Side-chain swaps in a nanobody against small ribosomal subunit protein bS6

Target, bS6: MKYYEIVLMIHPDKSDKVKVFISNYNRFIVEKKGKVHRTEDWGRRQLAYPIKKLQKAHYILMNIELSSNYIHEVRKKIQFDNFIIRHLIMCTTKNNITPSIMMNAVKEQQQEKRLSPVTNRSLVS

Starting nanobody, numbered sequentially rather than by an antibody scheme: QVKLEESGGGLVQAGGSLRLSCAASGRTGGIYYMGWFRQTPGKERELVAAIRWIGGDTHYADSVKGRFTISRDNAKSTVYLQMNSLKPEDTAVYYCAARDLLSEKLYWGPGTQVTVSS

Here is the predicted structure of the unmutated complex.
Amino acid sequence: MKYYEIVLMIHPDKSDKVKVFISNYNRFIVEKKGKVHRTEDWGRRQLAYPIKKLQKAHYILMNIELSSNYIHEVRKKIQFDNFIIRHLIMCTTKNNITPSIMMNAVKEQQQEKRLSPVTNRSLVS
Amino acid sequence: QVKLEESGGGLVQAGGSLRLSCAASGRTGGIYYMGWFRQTPGKERELVAAIRWIGGDTHYADSVKGRFTISRDNAKSTVYLQMNSLKPEDTAVYYCAARDLLSEKLYWGPGTQVTVSS
Repeated sequence: MKYYEIVLMIHPDKSDKVKVFISNYNRFIVEKKGKVHRTEDWGRRQLAYPIKKLQKAHYILMNIELSSNYIHEVRKKIQFDNFIIRHLIMCTTKNNITPSIMMNAVKEQQQEKRLSPVTNRSLVS
Repeated sequence: QVKLEESGGGLVQAGGSLRLSCAASGRTGGIYYMGWFRQTPGKERELVAAIRWIGGDTHYADSVKGRFTISRDNAKSTVYLQMNSLKPEDTAVYYCAARDLLSEKLYWGPGTQVTVSS
């Protein structure tokens, strides 16, 4: 079992369906014998840049516990969901991933410095 | 872009307190985490404390737990580090850092010197 933080950026026109959306993902994770430790609804937020001509997205954060054998099924469900415009999945060993998120960013900047300037990266791993 | 400016550093006696501030300006709506690193000459930067911008989850290095407190004021785009019970080994340049959600880029402040005399 591993811990994951998942950030979902949902089409803003679907803000009124967010509760059903969260319930569906909670059920999917539980069916894979995982646990949902935390769900946060961040509401609609301005995007840093337009994505698919959208200026805003509805942000949801989930902290889950799931076997690494099943995380790709969660990723696939997210990837095939037409209402999710971007996502981020971060792995950790505990239900507190703050150090990994900050330290991974340091490592990424070091790699970019050694290789080449600016790469446009998908948030889907 | 996000620009970070630290303030509040200085010289303090062991056992004393300082409060660091870091104001973020520019495109701050994309900030995911903010935090403080510190560095002594010849060593790597060390994460001291971090806070998730929304929700407020915090993390502390073991060496500062119970002595340092990170907090934020989202309306002012500012993060604070309250440093109590300071020790000489806390002497370092303290850097504010912000992580953007979409680009995974870290933004750094210029740093502020904290010196703790014994």

All structures and binding outcomes here are computed, and none has been checked by experiment.

1. What does tyrosine in place of Arg52, in the binder's CDR2, do? Prediction: It is expected to reduce affinity, so the starting sequence remains the working design. Arginine forms a salt bridge with target Glu40 and lies against target Trp42 and Leu61, though near the like-charged Arg38. The candidate has no reliable modelled pose, but neutral tyrosine cannot form that salt bridge, which may explain the loss.

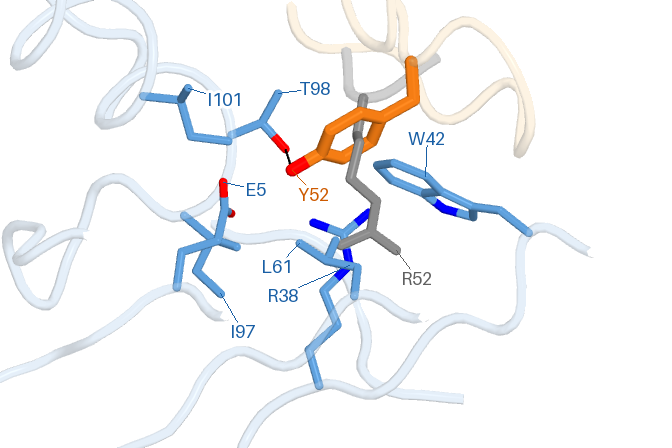
Tyrosine in place of Arg52 near target Arg38, Trp42 and Leu61, with the old side chain gray, the new one orange and target residues blue. Each close-up shows one of several predicted models, with close polar atoms joined by dashes; the text goes by what most predictions agree on, which may be fewer bonds.

2. How does the binder fare with tyrosine in place of Gly55 in CDR2 and isoleucine in place of Arg99 in CDR3? Prediction: It is predicted to bind worse, and neither swap is kept. Gly55 has no steady contact, while Arg99 hydrogen-bonds to the backbone of target Ile101 and touches target Ala105. The candidate's placement is uncertain, and either swap could be responsible.

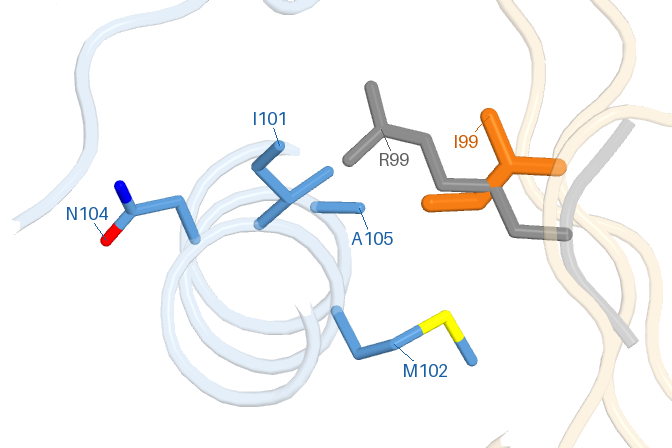
Isoleucine in place of Arg99, with target Ile101, Met102 and Ala105.

3. What follows from leucine in place of Ala97, at the base of CDR3? Prediction: Affinity is expected to stay about the same, and alanine remains. Leucine rests against target Met102, which alanine only grazes, but binder Leu47 loses that same methionine. With other contacts also coming and going, the gains and losses may cancel.

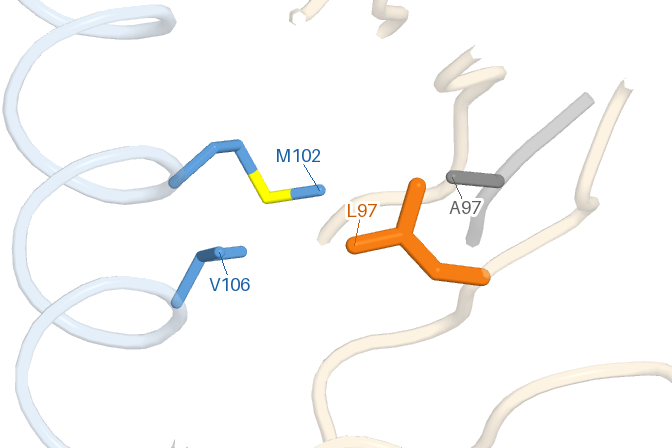
Leucine in place of Ala97, with target Met102 and Val106.

4. What happens with tryptophan in place of Arg52 and arginine in place of His59, both in CDR2, plus tyrosine in place of Leu102 in CDR3? Prediction: Worse binding is predicted, and the working design stands. Besides removing the salt bridge at 52, this changes the histidine against target Thr98 and Pro99 and the leucine against target Met9, Ala48 and Tyr49. No dependable pose shows which matters most.

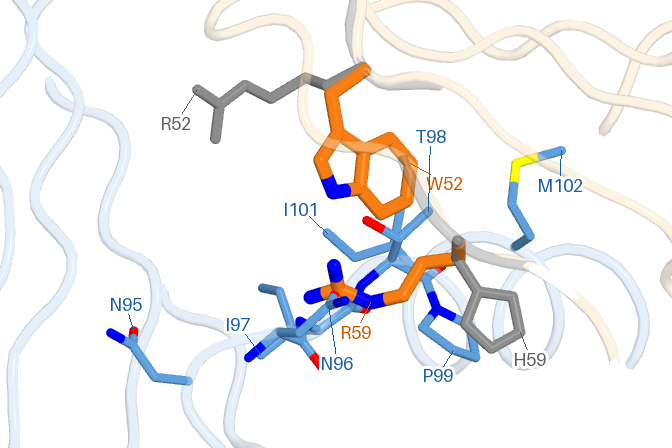
Tryptophan in place of Arg52 and arginine in place of His59, overlaid on the working design's pose near target Thr98 and Pro99.

5. What is the effect of tryptophan in place of Tyr33 and glutamate in place of Gly35, both in CDR1? Prediction: The pair is expected to reduce affinity and is dropped. Tyr33 sits against target Thr98, Ile101 and Met102, and Gly35 just brushes that methionine. A larger ring or a buried charge could disturb this largely nonpolar patch, though the candidate cannot be placed reliably.

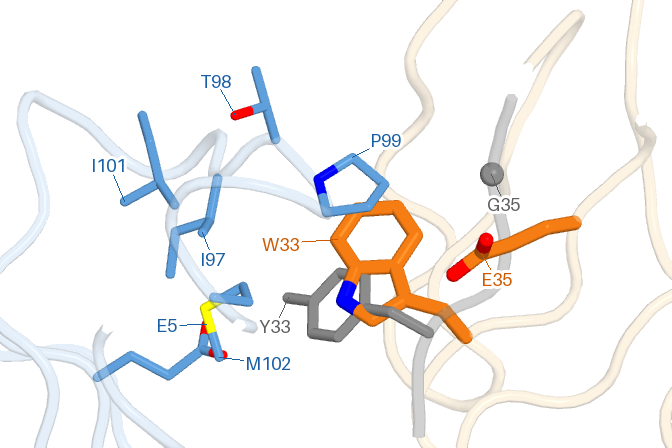
Tryptophan in place of Tyr33 and glutamate in place of Gly35, with target Thr98, Ile101 and Met102.

6. What comes of tryptophan in place of Arg27 in CDR1, with phenylalanine in place of Arg52 and glycine in place of Asp57 in CDR2? Prediction: This candidate is predicted to bind worse and is set aside. Arg27 touches target Ala48, while Arg52 and Asp57 form salt bridges with target Glu40 and Arg38, respectively. Removing both charge pairs is a plausible cause, but the new pose is unresolved.

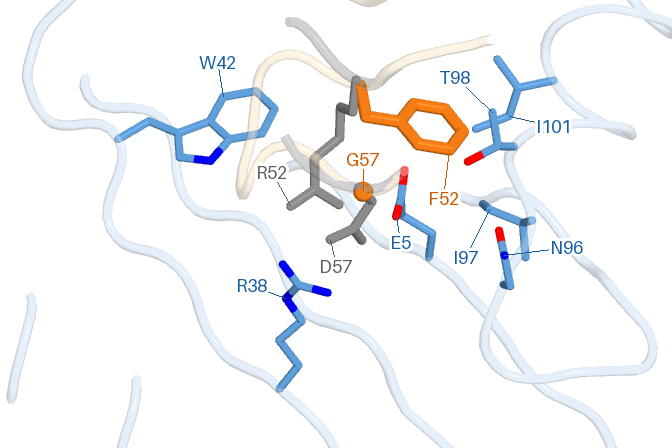
Phenylalanine in place of Arg52 and glycine in place of Asp57, overlaid on the working design's pose near target Arg38 and Trp42.

7. How does CDR3 respond to leucine in place of Arg99, phenylalanine in place of Leu102 and leucine in place of Glu104? Prediction: The trio is expected to enhance affinity greatly, and this becomes the working design. Leu99 gives up arginine's hydrogen bond but still touches target Ala105. Phe102 keeps target Met9, Ala48 and Tyr49 and adds target Leu47, Ile51 and Arg86. Glu104 sat near the like-charged target Glu108, whereas Leu104 nestles against target Leu88 and Met90. Broader nonpolar contact and less repulsion probably help, though no single swap can be credited.

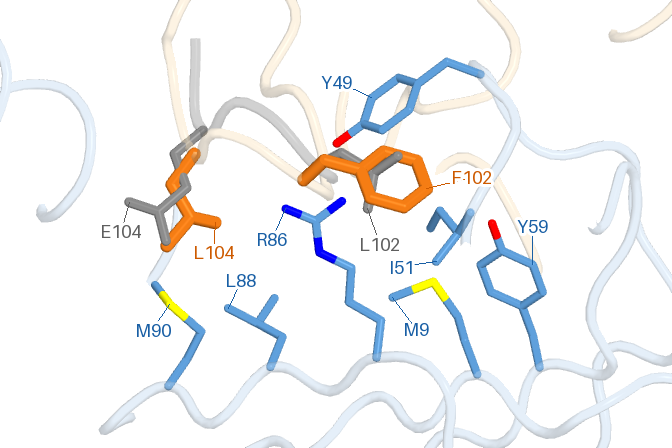
Phenylalanine in place of Leu102 and leucine in place of Glu104, with target Met9, Tyr49, Leu88 and Met90.

8. What happens with valine in place of Gly29 in CDR1, lysine in place of Arg52 in CDR2 and valine in place of Leu101 in CDR3? Prediction: Far worse binding is predicted, so none is kept. Gly29 skims target Ala48, and Leu101 lies against target Val7 and Tyr59. Valine shortens the reach at 101, and lysine retains the charge at 52 without arginine's flat, hydrogen-bonding tip. Lacking a trustworthy pose, these remain possible causes only.

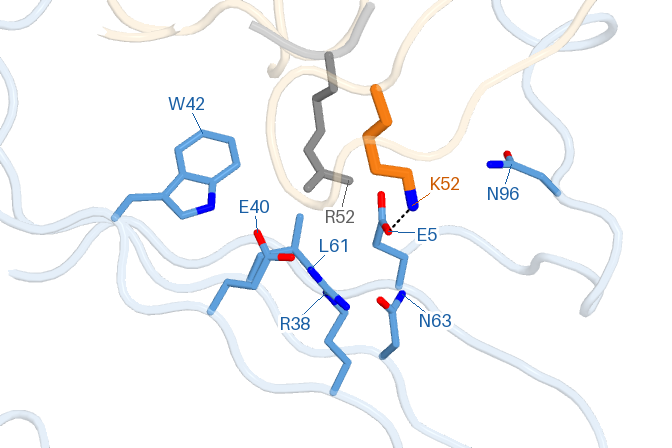
Lysine in place of Arg52, with target Arg38, Glu40, Trp42 and Leu61.

9. What do lysine in place of Gly55 in CDR2 and isoleucine in place of Asp100 in CDR3 do? Prediction: The candidate is predicted to bind better, and both swaps join the working design. Glycine hardly reaches target Glu40, while lysine lies along it and target Trp42. Neither residue at 100 makes steady contact, but nearby Leu99 gains target Met102, and Phe102 trades target Tyr49 and Ile51 for Val7 and Tyr59. The benefit could come from lysine, a resettled CDR3, or both.

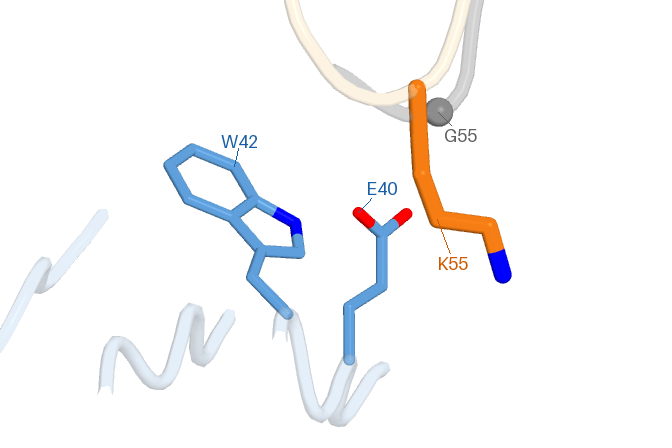
Lysine in place of Gly55, with target Glu40 and Trp42.

10. What does arginine in place of Gly30, in CDR1, do? Prediction: No real change in affinity is expected, and glycine stays. Glycine grazes target Ala48. Arginine brings its positive charge near target Arg86, and binder Tyr33 loses a hydrogen bond to target Glu5, yet neither appears to cost much.

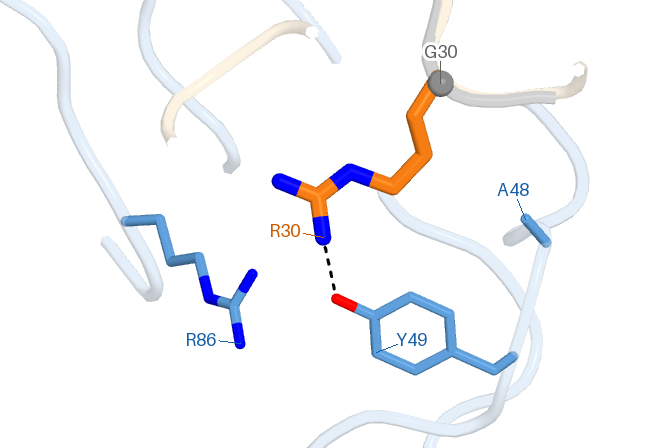
Arginine in place of Gly30, with target Ala48, Tyr49 and Arg86.

11. How does the binder fare with serine in place of Tyr33, in CDR1? Prediction: The swap is expected to reduce affinity sharply and is not kept. Tyrosine hydrogen-bonds to target Glu5 and covers target Thr98, Ile101 and Met102, whereas serine scarcely reaches Thr98 and Met102. Neighboring binder Tyr32 also loses target Val7 and Leu88. The ring seems to fill space and support the contacts around it.

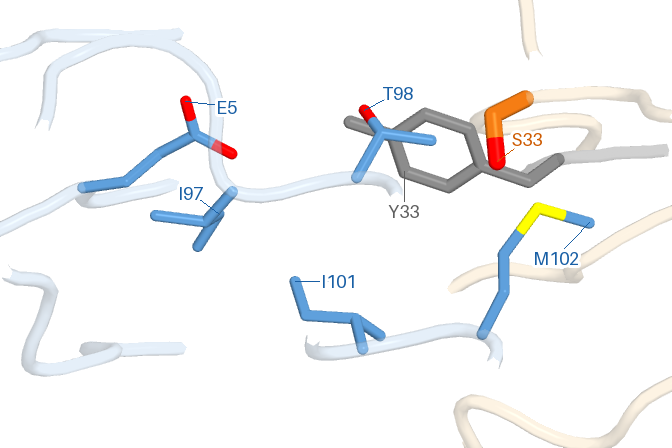
Serine in place of Tyr33, with target Glu5, Thr98, Ile101 and Met102.

12. What follows from serine in place of Ile54, in CDR2? Prediction: It is predicted to bind worse, so isoleucine stays. Isoleucine leans on target Trp42 and Arg45. Serine keeps Trp42 and hydrogen-bonds to target Glu40, but loses Arg45, while binder Lys55 slips off Trp42. The new bond apparently does not repay the lost nonpolar bulk.

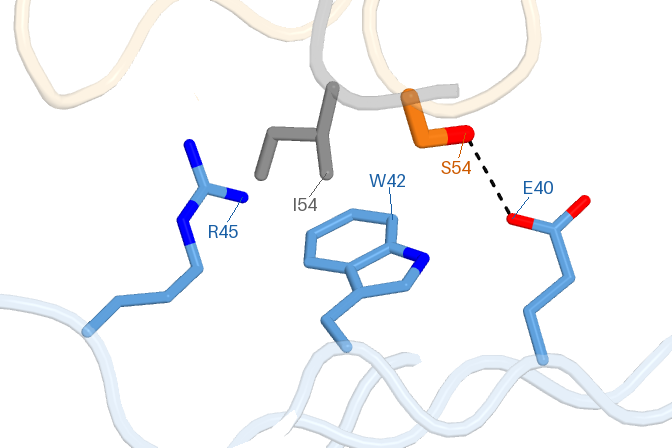
Serine in place of Ile54, with target Glu40, Trp42 and Arg45.

13. What is the effect of arginine in place of Tyr33 and asparagine in place of Gly35, both in CDR1? Prediction: A large drop in affinity is expected, and the working design stands. The ring against target Thr98, Ile101 and Met102 is gone, and a polar side chain replaces the glycine beside Met102. The pose is uncertain, but the result is consistent with the cost of removing the ring in candidate 11.

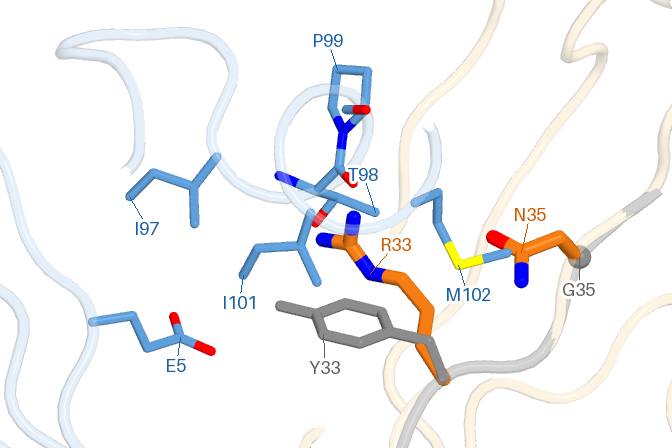
Arginine in place of Tyr33 and asparagine in place of Gly35, overlaid on the working design's pose near target Glu5, Ile101 and Met102.

14. What comes of aspartate in place of Ile54 in CDR2, with phenylalanine in place of Leu99 and leucine in place of Phe102 in CDR3? Prediction: The candidate is predicted to bind far worse and is dropped. Ile54 meets target Trp42 and Arg45, Leu99 meets target Met102 and Ala105, and Phe102 sits among target Val7, Met9, Tyr59, Arg86, His87 and Leu88. Added charge, crowding or an underfilled pocket could each hurt, and no reliable pose distinguishes them.

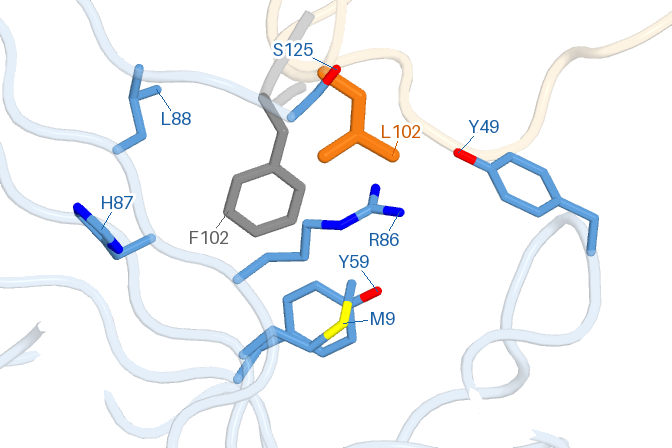
Leucine in place of Phe102, overlaid on the working design's pose near target Met9, Tyr59, Arg86 and Leu88.

15. What happens with tryptophan in place of Gly35 in CDR1, glutamine in place of Ile54 in CDR2 and proline in place of Leu99 in CDR3? Prediction: These swaps are expected to reduce affinity greatly, and none carries forward. Tryptophan may crowd target Met102, glutamine is more polar against target Trp42, and proline may distort the loop at target Ala105. The candidate has no settled placement to confirm any of this.

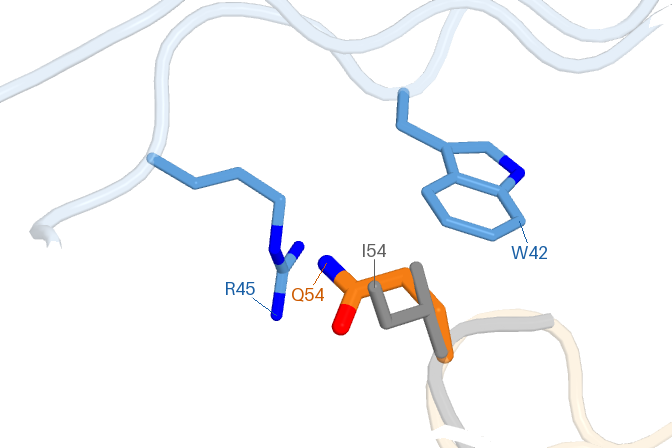
Glutamine in place of Ile54, overlaid on the working design's pose near target Trp42 and Arg45.

16. What does asparagine in place of Lys55, in CDR2, do? Prediction: Binding is predicted to be about equal, and lysine is retained. Asparagine exchanges lysine's contact with target Glu40 and Trp42 for a hydrogen bond to Glu40. Binder Arg52 regains Trp42 but loses its salt bridge to Glu40. A positive charge at 55 therefore seems dispensable.

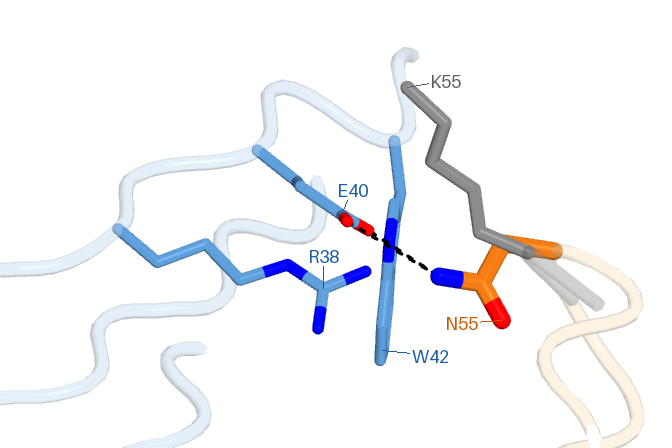
Asparagine in place of Lys55, with target Arg38, Glu40 and Trp42.

17. How does the binder fare with threonine in place of Gly30, in CDR1? Prediction: The swap is expected to enhance affinity and enters the working design. Where glycine only brushes target Ala48, threonine hydrogen-bonds to target Tyr59. That bond may outweigh the losses elsewhere: binder Tyr33 and Arg52 both let go of target Glu5, and Arg52 leaves target Leu61.

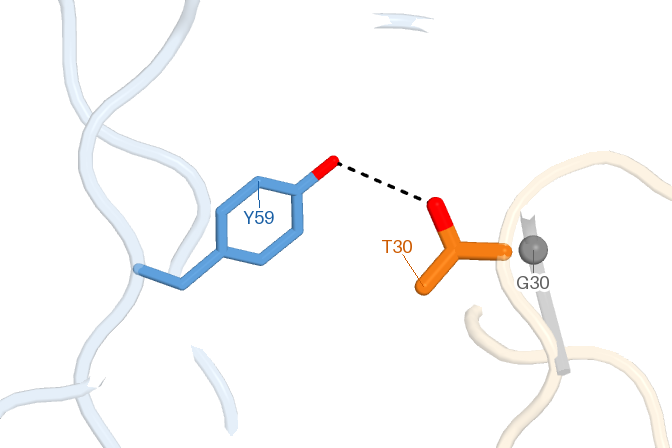
Threonine in place of Gly30, with target Tyr59.

Candidate 17 is the best design overall, with a confidently modelled interface and far better predicted binding than the start. It carries Thr30, Lys55, Leu99, Ile100, Phe102 and Leu104.

Final sequence: QVKLEESGGGLVQAGGSLRLSCAASGRTGTIYYMGWFRQTPGKERELVAAIRWIKGDTHYADSVKGRFTISRDNAKSTVYLQMNSLKPEDTAVYYCAALILFSLKLYWGPGTQVTVSS

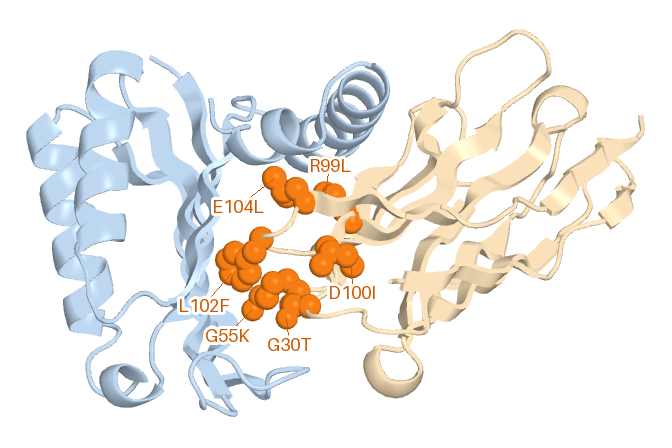
The whole final complex, with the target pale blue, the binder pale orange and the side chains that differ from the start as orange spheres.

The predictions favor a nonpolar CDR3 on this target: Leu101 and Phe102 against target Val7 and Tyr59, Leu104 against target Leu88 and Met90, and Leu99 against target Met102 and Ala105. The swaps here were made in groups, so their separate worth is unknown. Binder Tyr32, Phe37, Leu106 and Trp108 also carry the modelled interface but were never varied.

Single swaps give firmer guidance. The predictions favor tyrosine at binder position 33 against the target's helical surface, arginine at 52 facing target Glu40, nonpolar bulk at 54 against target Trp42 and Arg45, and a small hydroxyl-bearing side chain at 30 for target Tyr59. Position 55 accepts lysine or asparagine. They argue against shrinking 33 or 54 to serine and against an aromatic ring at 52. Replacing Gly35 also looks risky, although it was only tried alongside other swaps.